# Fitting a nanobody to a helical site on a Shewanella orphan protein

A protein surface that mixes oily and polar groups sets a binder two tasks at once. It has to cover hydrophobic side chains closely enough to exclude water, while leaving nearby polar groups either solvated or supplied with hydrogen-bond partners. The target here, an orphan protein from Shewanella, posed that problem on a mostly helical site, where leucine and phenylalanine lie among glutamine, lysine and arginine.

Target sequence: MSMPKKLSVLCRVEPGCLGPDGREHIEAFCNLAQQAMKHFAVDLVTWTLVPRYDKTLPEMEYSIDNKWLSRSQVSIYFNTLGQDLDTFEEVFNDKLTAFINLYLARKS

The binder was a nanobody (VHH) of 116 residues.

Starting sequence: QLQLVESGGGLVQAGGSLRLSCTASGSTLVMGWFRQGPGKEREFVAYIIIILGSTYYADSVKGRFTISRDNAKNTLYLQMNSLKSEDTAVYYCAAIGADYFSALVWGKGTRVTVSS

Backbone model:
Amino acid sequence: MSMPKKLSVLCRVEPGCLGPDGREHIEAFCNLAQQAMKHFAVDLVTWTLVPRYDKTLPEMEYSIDNKWLSRSQVSIYFNTLGQDLDTFEEVFNDKLTAFINLYLARKS
Amino acid sequence: QLQLVESGGGLVQAGGSLRLSCTASGSTLVMGWFRQGPGKEREFVAYIIIILGSTYYADSVKGRFTISRDNAKNTLYLQMNSLKSEDTAVYYCAAIGADYFSALVWGKGTRVTVSS
């Protein structure tokens, strides 16, 4: 049995979460956050963090071999690994929120 | 769950130096120091991004405080030089864990008192 392929996760970050000047800093933040978060769930996923300029696009998207997956396909994938997609996203959001707060603290 | 234990606090004369330590029970993504002085809100002091080694400081401590990490011992340090009475506070270690459950975790704090 071969190991499952690693998921690529694209996370779009709202500039507004960085405060009123967020659009000026969101690109630098995403580059830094991507590196800071690099080792979270590293056996499961590879992360890409980008600004969310288009609010019609979802905050989280998943792919394998550059092919996008539906949410039900991703949920099935997580379930086969004994994981829950909603829980995974909640944990990631909590860590991202923590890092946002640390990032903002350095600017005050 | 990730746990953080600080040490190294104490009473020190103004102009003196002190080094704080924080040992993490597991892998971390970011580690840092915050402090809370008497009657004040908790404020940022410094943090380090583990994989990059890059460091960030509050303006009030730049040039006087140095954050560093011993990867082998999973220990974060804060070297505090040229201490002022304004630096009197409880110093808290904080970290974002690399594990599945630990978002932002805080230590119990270590007290630093700077006397004139």
């Amino acid at each position: 049995m071969s190991m499952p392929k690693k998921l690529s996760v694209l996370c779009r970050v709202e500039p507004g979460c960085l405060g009123p000047d967020g659009r000026e800093h969101i690109e630098a933040f995403c580059n830094l956050a991507q590196q800071a978060m690099k080792h979270f769930a590293v056996d499961l996923v590879t992360w890409t963090l980008v600004p969310r300029y288009d609010k019609t696009l979802p905050e989280m998207e998943y792919s394998i071999d550059n092919k996008w997956l539906s949410r039900s396909q991703v949920s099935i994938y997580f379930n086969t690994l004994g994981q829950d997609l909603d829980t995974f996203e909640e944990v990631f959001n909590d860590k991202l929120t923590a890092f946002i707060n640390l990032y903002l603290a350095r600017k005050s | 769950q990730l746990q953080l234990v600080e040490s190294g606090g104490g009473l020190v004369q103004a102009g003196g130096s002190l080094r704080l330590s924080c040992t993490a029970s597991g892998s971390t993504l970011v580690m840092g120091w915050f402090r809370q002085g008497p009657g004040k809100e908790r404020e940022f002091v410094a943090y380090i991004i583990i994989i990059l080694g890059s460091t960030y400081y509050a303006d009030s401590v730049k040039g006087r405080f140095t954050i560093s990490r011993d990867n082998a011992k999973n220990t974060l340090y804060l070297q505090m030089n040229s201490l002022k009475s304004e630096d009197t506070a409880v110093y808290y270690c904080a970290a974002i864990g690399a594990d599945y459950f630990s978002a932002l975790v805080w230590g119990k704090g270590t007290r630093v008192t700077v006397s004139s």

All structures and outcomes described here came from computation, and none was measured in an experiment. Each round mutated the best design so far, called the reference, and was judged against it.

## Round 1: Y47W and A103W

Computed against the starting design, Y47W with A103W was strongly negative for binding. Binder Y47 had rested on target L102 and R106, and binder A103 on target D94 and K95. With tryptophan at both positions, the nanobody could not be placed reliably. The extra bulk may have crowded the interface, though neither mutation could be singled out.

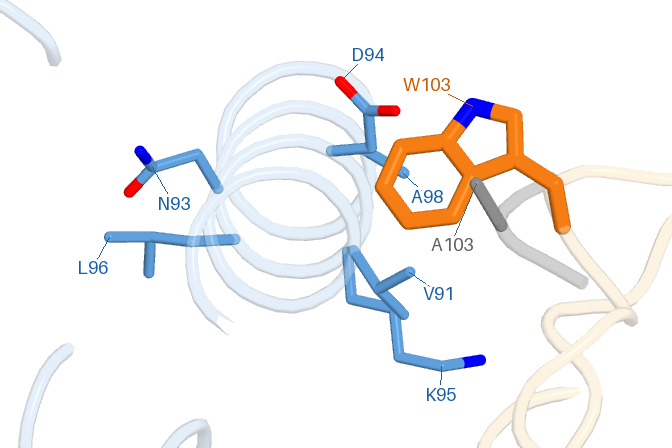
A103W near target D94, K95 and A98, with the old side chain in gray, the new one in orange and target residues in blue. These views use one predicted model apiece and draw its polar contacts as dashes; the text counts only contacts that most of the models share.

## Round 2: L29F and G97V

Against the target, the form with L29F and G97V was predicted to perform far worse than the reference. Binder L29 had touched target M37 and H39, while the backbone of binder G97 hydrogen-bonded to target K95. The variant had no dependable binding geometry. Both mutations added volume, and valine also restricts the backbone, so either could have been responsible.

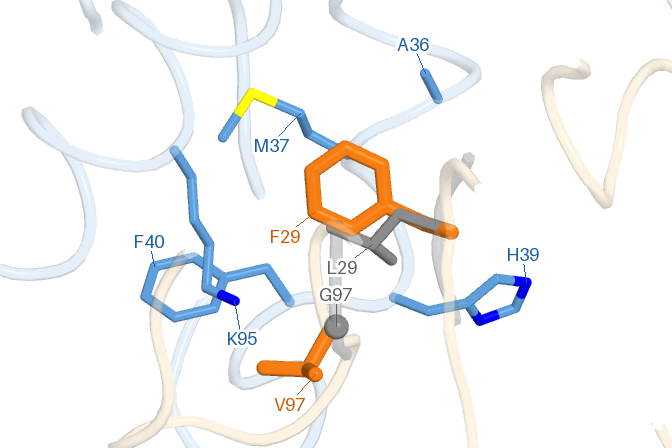
L29F and G97V with target M37, H39, F40 and K95.

## Round 3: L29I

The L29I variant was expected to lose much of its affinity for the target. Leucine's contacts with target M37 and H39 gave way to an uncertain pose. Isoleucine is just as large and about as oily, but it branches closer to the backbone, which suggested that shape mattered at this position.

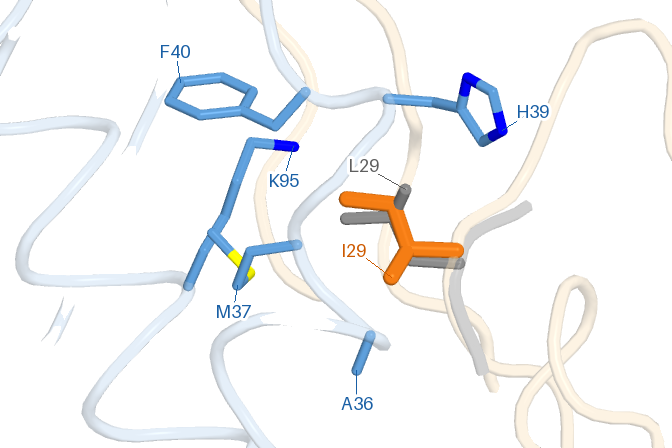
L29I beside target A36, M37, H39 and F40.

## Round 4: L52P and S102F

From what the model said, L52P with S102F likely diminished binding severely. Binder L52 had leaned on target Q35, and binder S102 had made a backbone hydrogen bond to target K95. No convincing complex emerged. Proline could have distorted its loop, or phenylalanine could have lacked room.

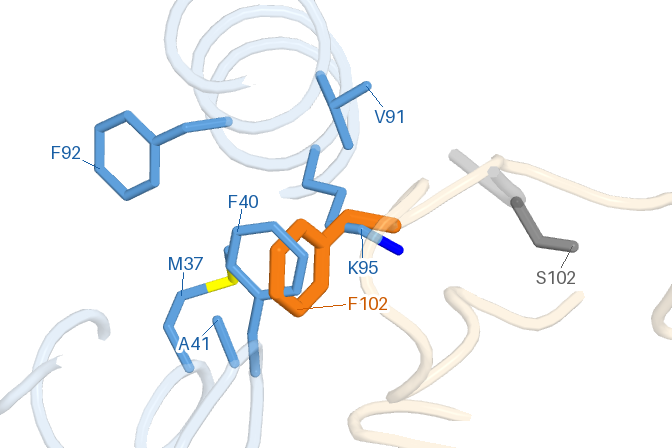
S102F near target F40, V91 and K95, with the variant laid onto the earlier design's pose.

## Round 5: I49L

In models of the complex, the I49L variant bound less favorably than the reference. Binder I49 had sat against a hydrophobic patch formed by target L32, A36 and F99. The leucine version could not be positioned with confidence, so a better fit for isoleucine's branching was only an inference. The starting design remained the reference.

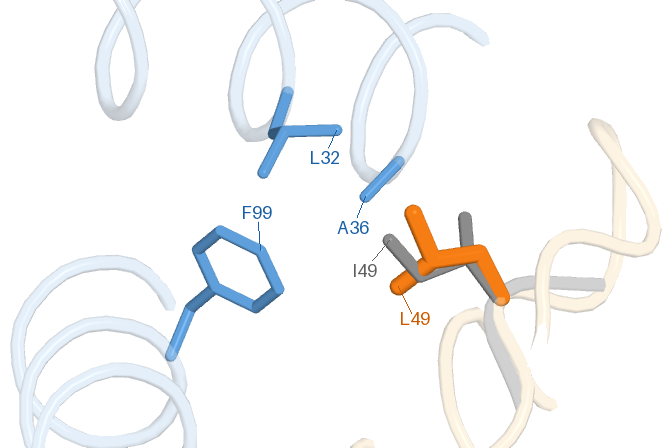
I49L with target L32, A36 and F99.

## Round 6: L52I and F101G

The computed effect of L52I with F101G was positive for binding, and both were carried into a new reference. Binder I52 kept leucine's contact with target Q35. Binder F101 had had no stable partner, and the glycine replacing it only grazed target K95. Elsewhere, binder L104 lost its packing against target A98.

These contacts did not explain the gain. Removing an unused aromatic ring may have let the loop settle, but neither mutation was tested alone.

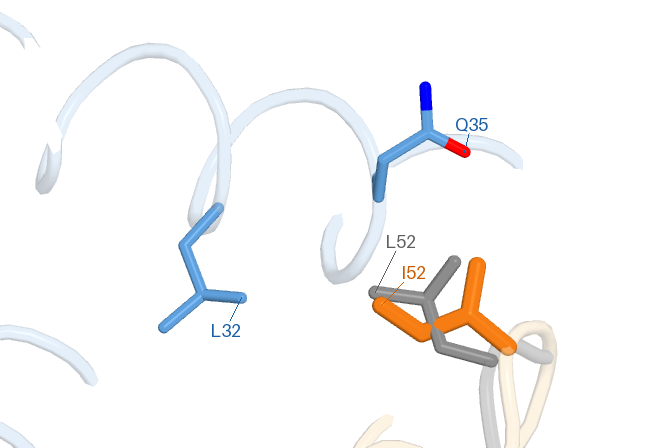
L52I next to target L32 and Q35.

## Round 7: Y47V and I51W

The form carrying Y47V and I51W performed far worse than the reference in the prediction. Binder Y47 had reached target L102 and R106, whereas the shorter valine made no lasting contact. Binder I51 had lain against target K38 and H39, and tryptophan retained only H39. Packing thinned at both positions, so either loss might have contributed.

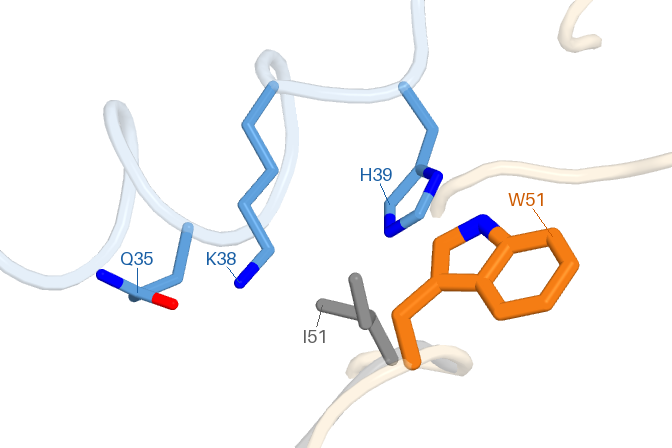
I51W with target Q35, K38 and H39.

## Round 8: Y47V

With Y47V alone, the nanobody was predicted to suffer a large loss of affinity. The tyrosine that had covered target L102 and R106 was gone, and the pose became unreliable. This mutation was therefore damaging even without I51W, probably because valine cannot match the reach of a ring across a leucine and the long arm of an arginine.

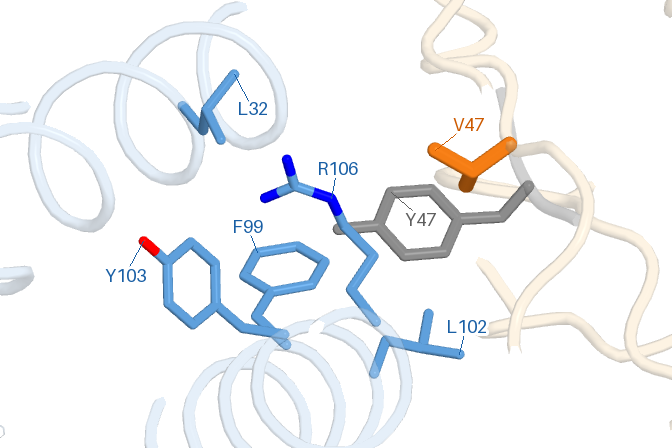
Y47V among target F99, L102, Y103 and R106.

## Round 9: G97D

According to the model, G97D likely had little effect on binding, and the reference kept its glycine. Aspartate preserved the backbone hydrogen bond to target K95, as a bond made through the main chain can survive a change of side chain. Placing a negative charge near that lysine brought no evident benefit.

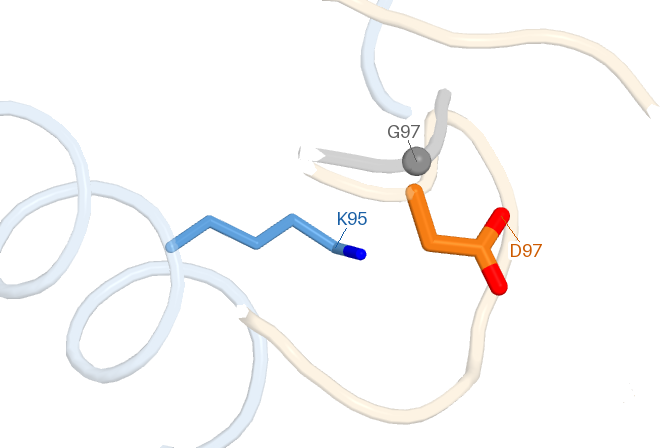
G97D beside target K95.

## Round 10: D99A

In the modelled complex, the D99A variant bound far less favorably than the reference. Binder D99 had also made a backbone hydrogen bond to target K95, yet alanine left the nanobody without a trustworthy pose. That contact alone did not account for the loss. The aspartate may have helped shape its loop or complemented the nearby positive charge.

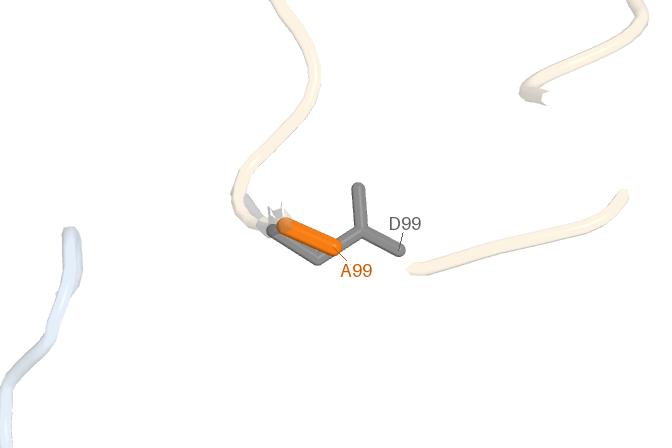
D99A, with no target residue close enough to be drawn.

## Round 11: I96G

Computed against the reference, I96G was strongly negative for binding. Binder I96 had nestled among target K95, A98, F99 and L102, and with glycine no well-defined complex was found. Removing the side chain probably left a gap over this largely hydrophobic stretch of helix, and may also have loosened the binder's backbone.

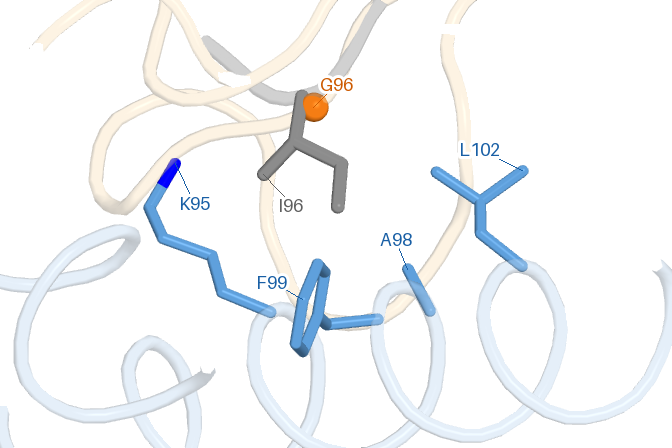
I96G with target K95, A98, F99 and L102, the variant laid onto the earlier design's pose.

## Round 12: I52S and L104N

Against the target, the form with I52S and L104N was predicted to fare far worse than the reference. Binder position 52 traded packing on target Q35 for a hydrogen bond to it, and binder I49 picked up contact with the same glutamine. Binder N104 only brushed target A98, as leucine had.

Nothing in those contacts explained so large a drop. Leucine at 104 might have supported the nanobody's own structure, but the paired mutations left that open.

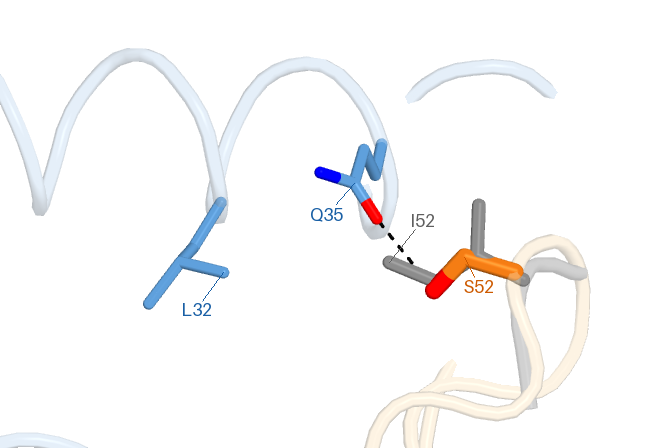
I52S near target L32 and Q35.

## Round 13: S102A

The S102A variant was expected to gain affinity, and it became the reference. By this stage binder S102 made only glancing contact with target K95, and alanine did the same. The difference appeared nearby, where binder Y100 gained packing against target T87. Alanine may have acted indirectly, favoring a loop shape that seated the tyrosine better.

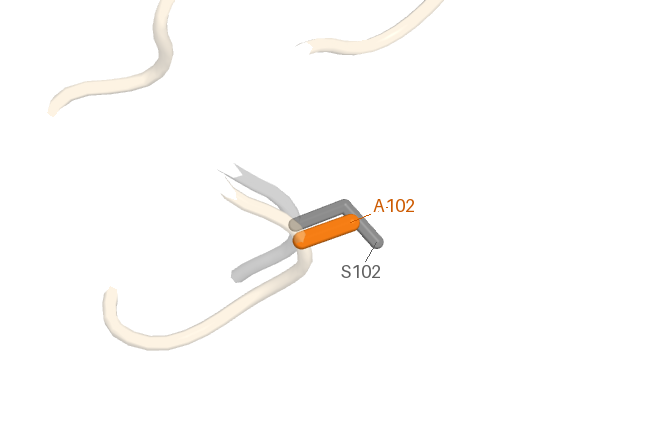
S102A, with no target residue near enough to appear.

## Round 14: I51S and I52S

From what the model said, I51S with I52S likely enhanced binding greatly, and both joined the reference. Binder I51 had packed against target K38 and H39. Serine kept the K38 contact and hydrogen-bonded to the backbone of target Q35. Binder S52 still touched Q35, as isoleucine had, and added a hydrogen bond to it.

The effects spread to other binder residues: S54 also hydrogen-bonded to target Q35, I49 packed against it, and V30 reached target A36. Small hydroxyl groups suit a glutamine, whose amide both donates and accepts hydrogen bonds, and they may have let the loop draw closer. The credit belonged to the pair, especially as I52S had been part of a poor variant in round 12.

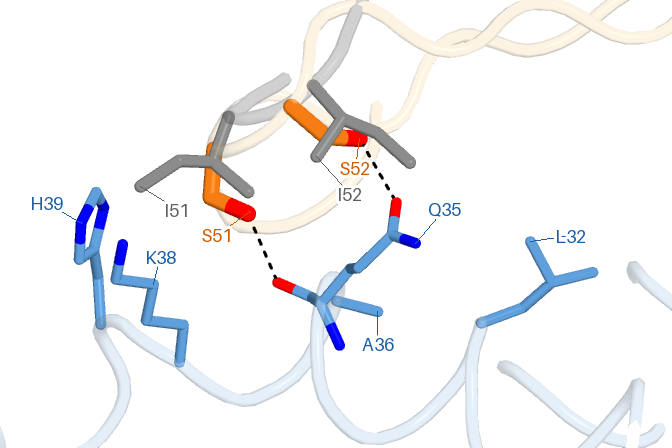
I51S and I52S with target Q35, A36, K38 and H39.

## Round 15: S51D and I96F

Modelled with the target, the variant carrying S51D and I96F bound far less favorably than the reference. Binder S51 had engaged target K38 and the Q35 backbone, while binder I96 fitted against the target helix from K95 to L102. No reliable pose remained. Aspartate cannot ordinarily donate a hydrogen bond from its side chain as serine does, and phenylalanine may have been too bulky, but their effects could not be separated.

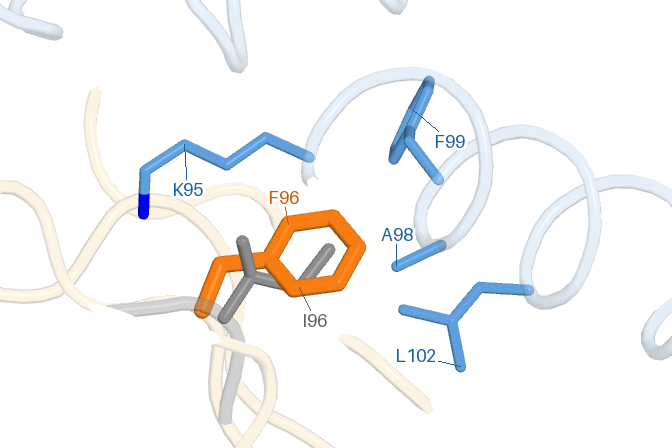
I96F facing target K95, A98, F99 and L102.

## Round 16: L29E and A103Y

The computed result for L29E with A103Y was sharply negative for binding. In the reference, binder L29 lay against target H39 and F40, and binder A103 against target D94 and K95. The variant's placement was uncertain. A charge beside the target's phenylalanine, a large ring in alanine's space, or both could have been the cause.

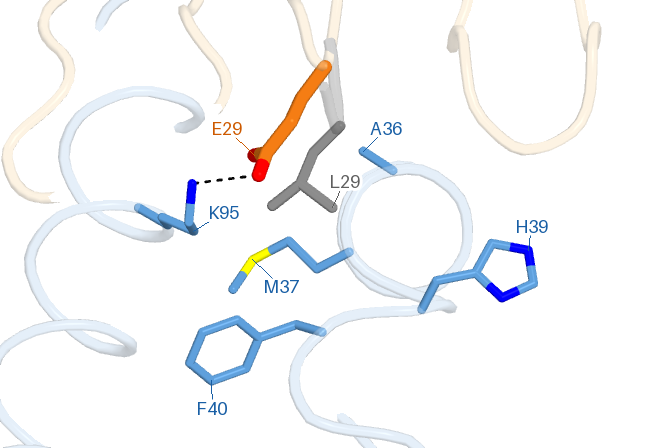
L29E near target M37, H39, F40 and K95.

## Round 17: S52T

The S52T form was predicted to perform on a par with the reference, which kept its serine. Threonine still touched target Q35 but no longer hydrogen-bonded to it. Binder S54 also lost its bond to Q35, and binder V30 its contact with target A36. The level outcome was not obvious from those losses, and it suggested that these particular contacts were dispensable.

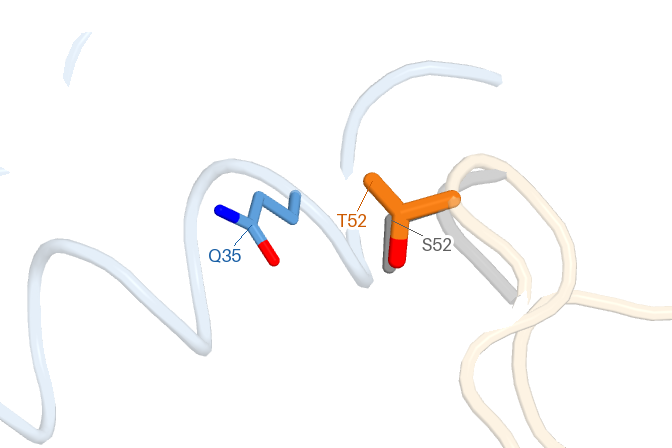
S52T beside target Q35.

## Round 18: L29F

The L29F variant was expected to lose a great deal of affinity. Leucine's fit against target H39 and F40 was replaced by a poorly defined pose. Tested this time without G97V, phenylalanine was harmful by itself. Together with L29I, this pointed to a site that needed leucine's shape as well as its hydrophobicity.

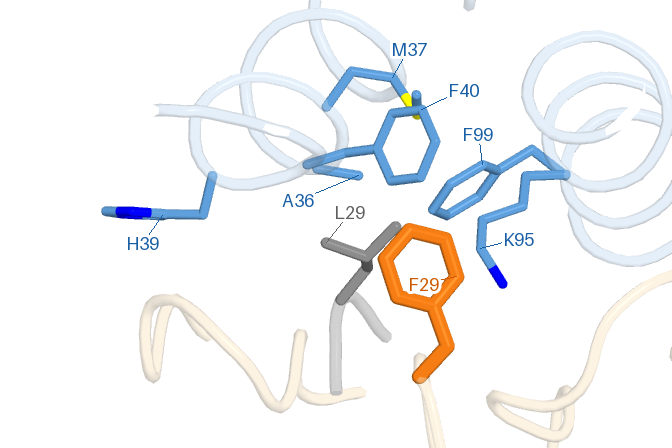
L29F among target A36, M37, H39, F40 and F99.

## Round 19: Y47G and A103M

By the model's account, Y47G with A103M likely weakened binding greatly. Binder Y47 had covered target F99, L102 and R106, and binder A103 had met target D94 and K95. The nanobody now adopted a different pose, with its G47 just skimming target T80 and L81 and its M103 finding no consistent partner. Losing the tyrosine was a plausible cause given round 8, though methionine may have contributed.

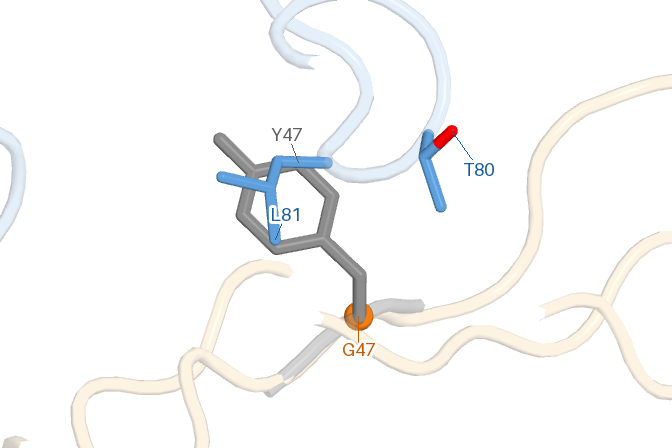
Y47G near target T80 and L81, with the old binder laid onto the new pose.

## The best design and what this target wants

The best design was the reference from round 14, which ranked far above the start and had a confidently predicted interface. It carried I51S, L52S (by way of isoleucine), F101G and S102A.

Final sequence: QLQLVESGGGLVQAGGSLRLSCTASGSTLVMGWFRQGPGKEREFVAYIIISSGSTYYADSVKGRFTISRDNAKNTLYLQMNSLKSEDTAVYYCAAIGADYGAALVWGKGTRVTVSS

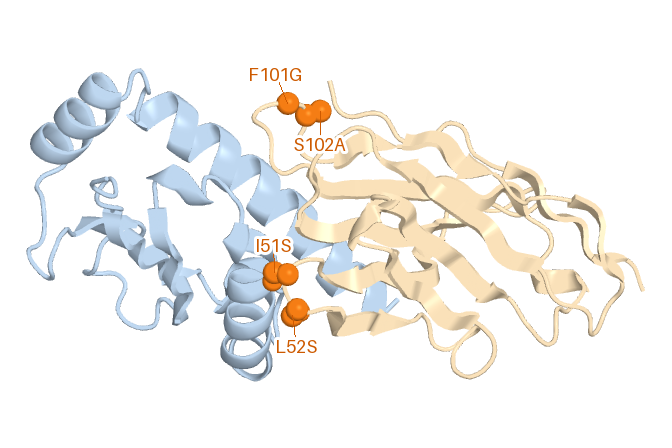
The whole final complex, with the target in pale blue, the binder in pale orange and the side chains that differ from the start as orange spheres.

The predictions favored a closely fitted hydrophobic center. On the binder, that meant leucine at 29 against target H39 and F40, tyrosine at 47 across target F99, L102 and R106, isoleucine at 49 on target L32, A36 and F99, and isoleucine at 96 along the target helix from K95 to L102. Binder V30, F34, F44 and Y56 extended this surface, and binder Y100 covered target F40, T87, F88 and V91, although none of these was varied.

Around target Q35, the predictions favored small polar side chains, with serines together at binder 51 and 52 and threonine tolerated at 52. Near target K95, they favored backbone hydrogen bonds from binder 97 and 99, with glycine or aspartate at 97 and aspartate kept at 99. That loop did best with alanine at 102 and with glycine at 101, the latter introduced only as part of a pair.

The clearest things to avoid were reshaping binder L29 or I49, even conservatively, and trimming binder Y47, I96 or D99. Large residues at binder 103 appeared only in poor variants, though always alongside another mutation, so alanine remained the best-supported choice there.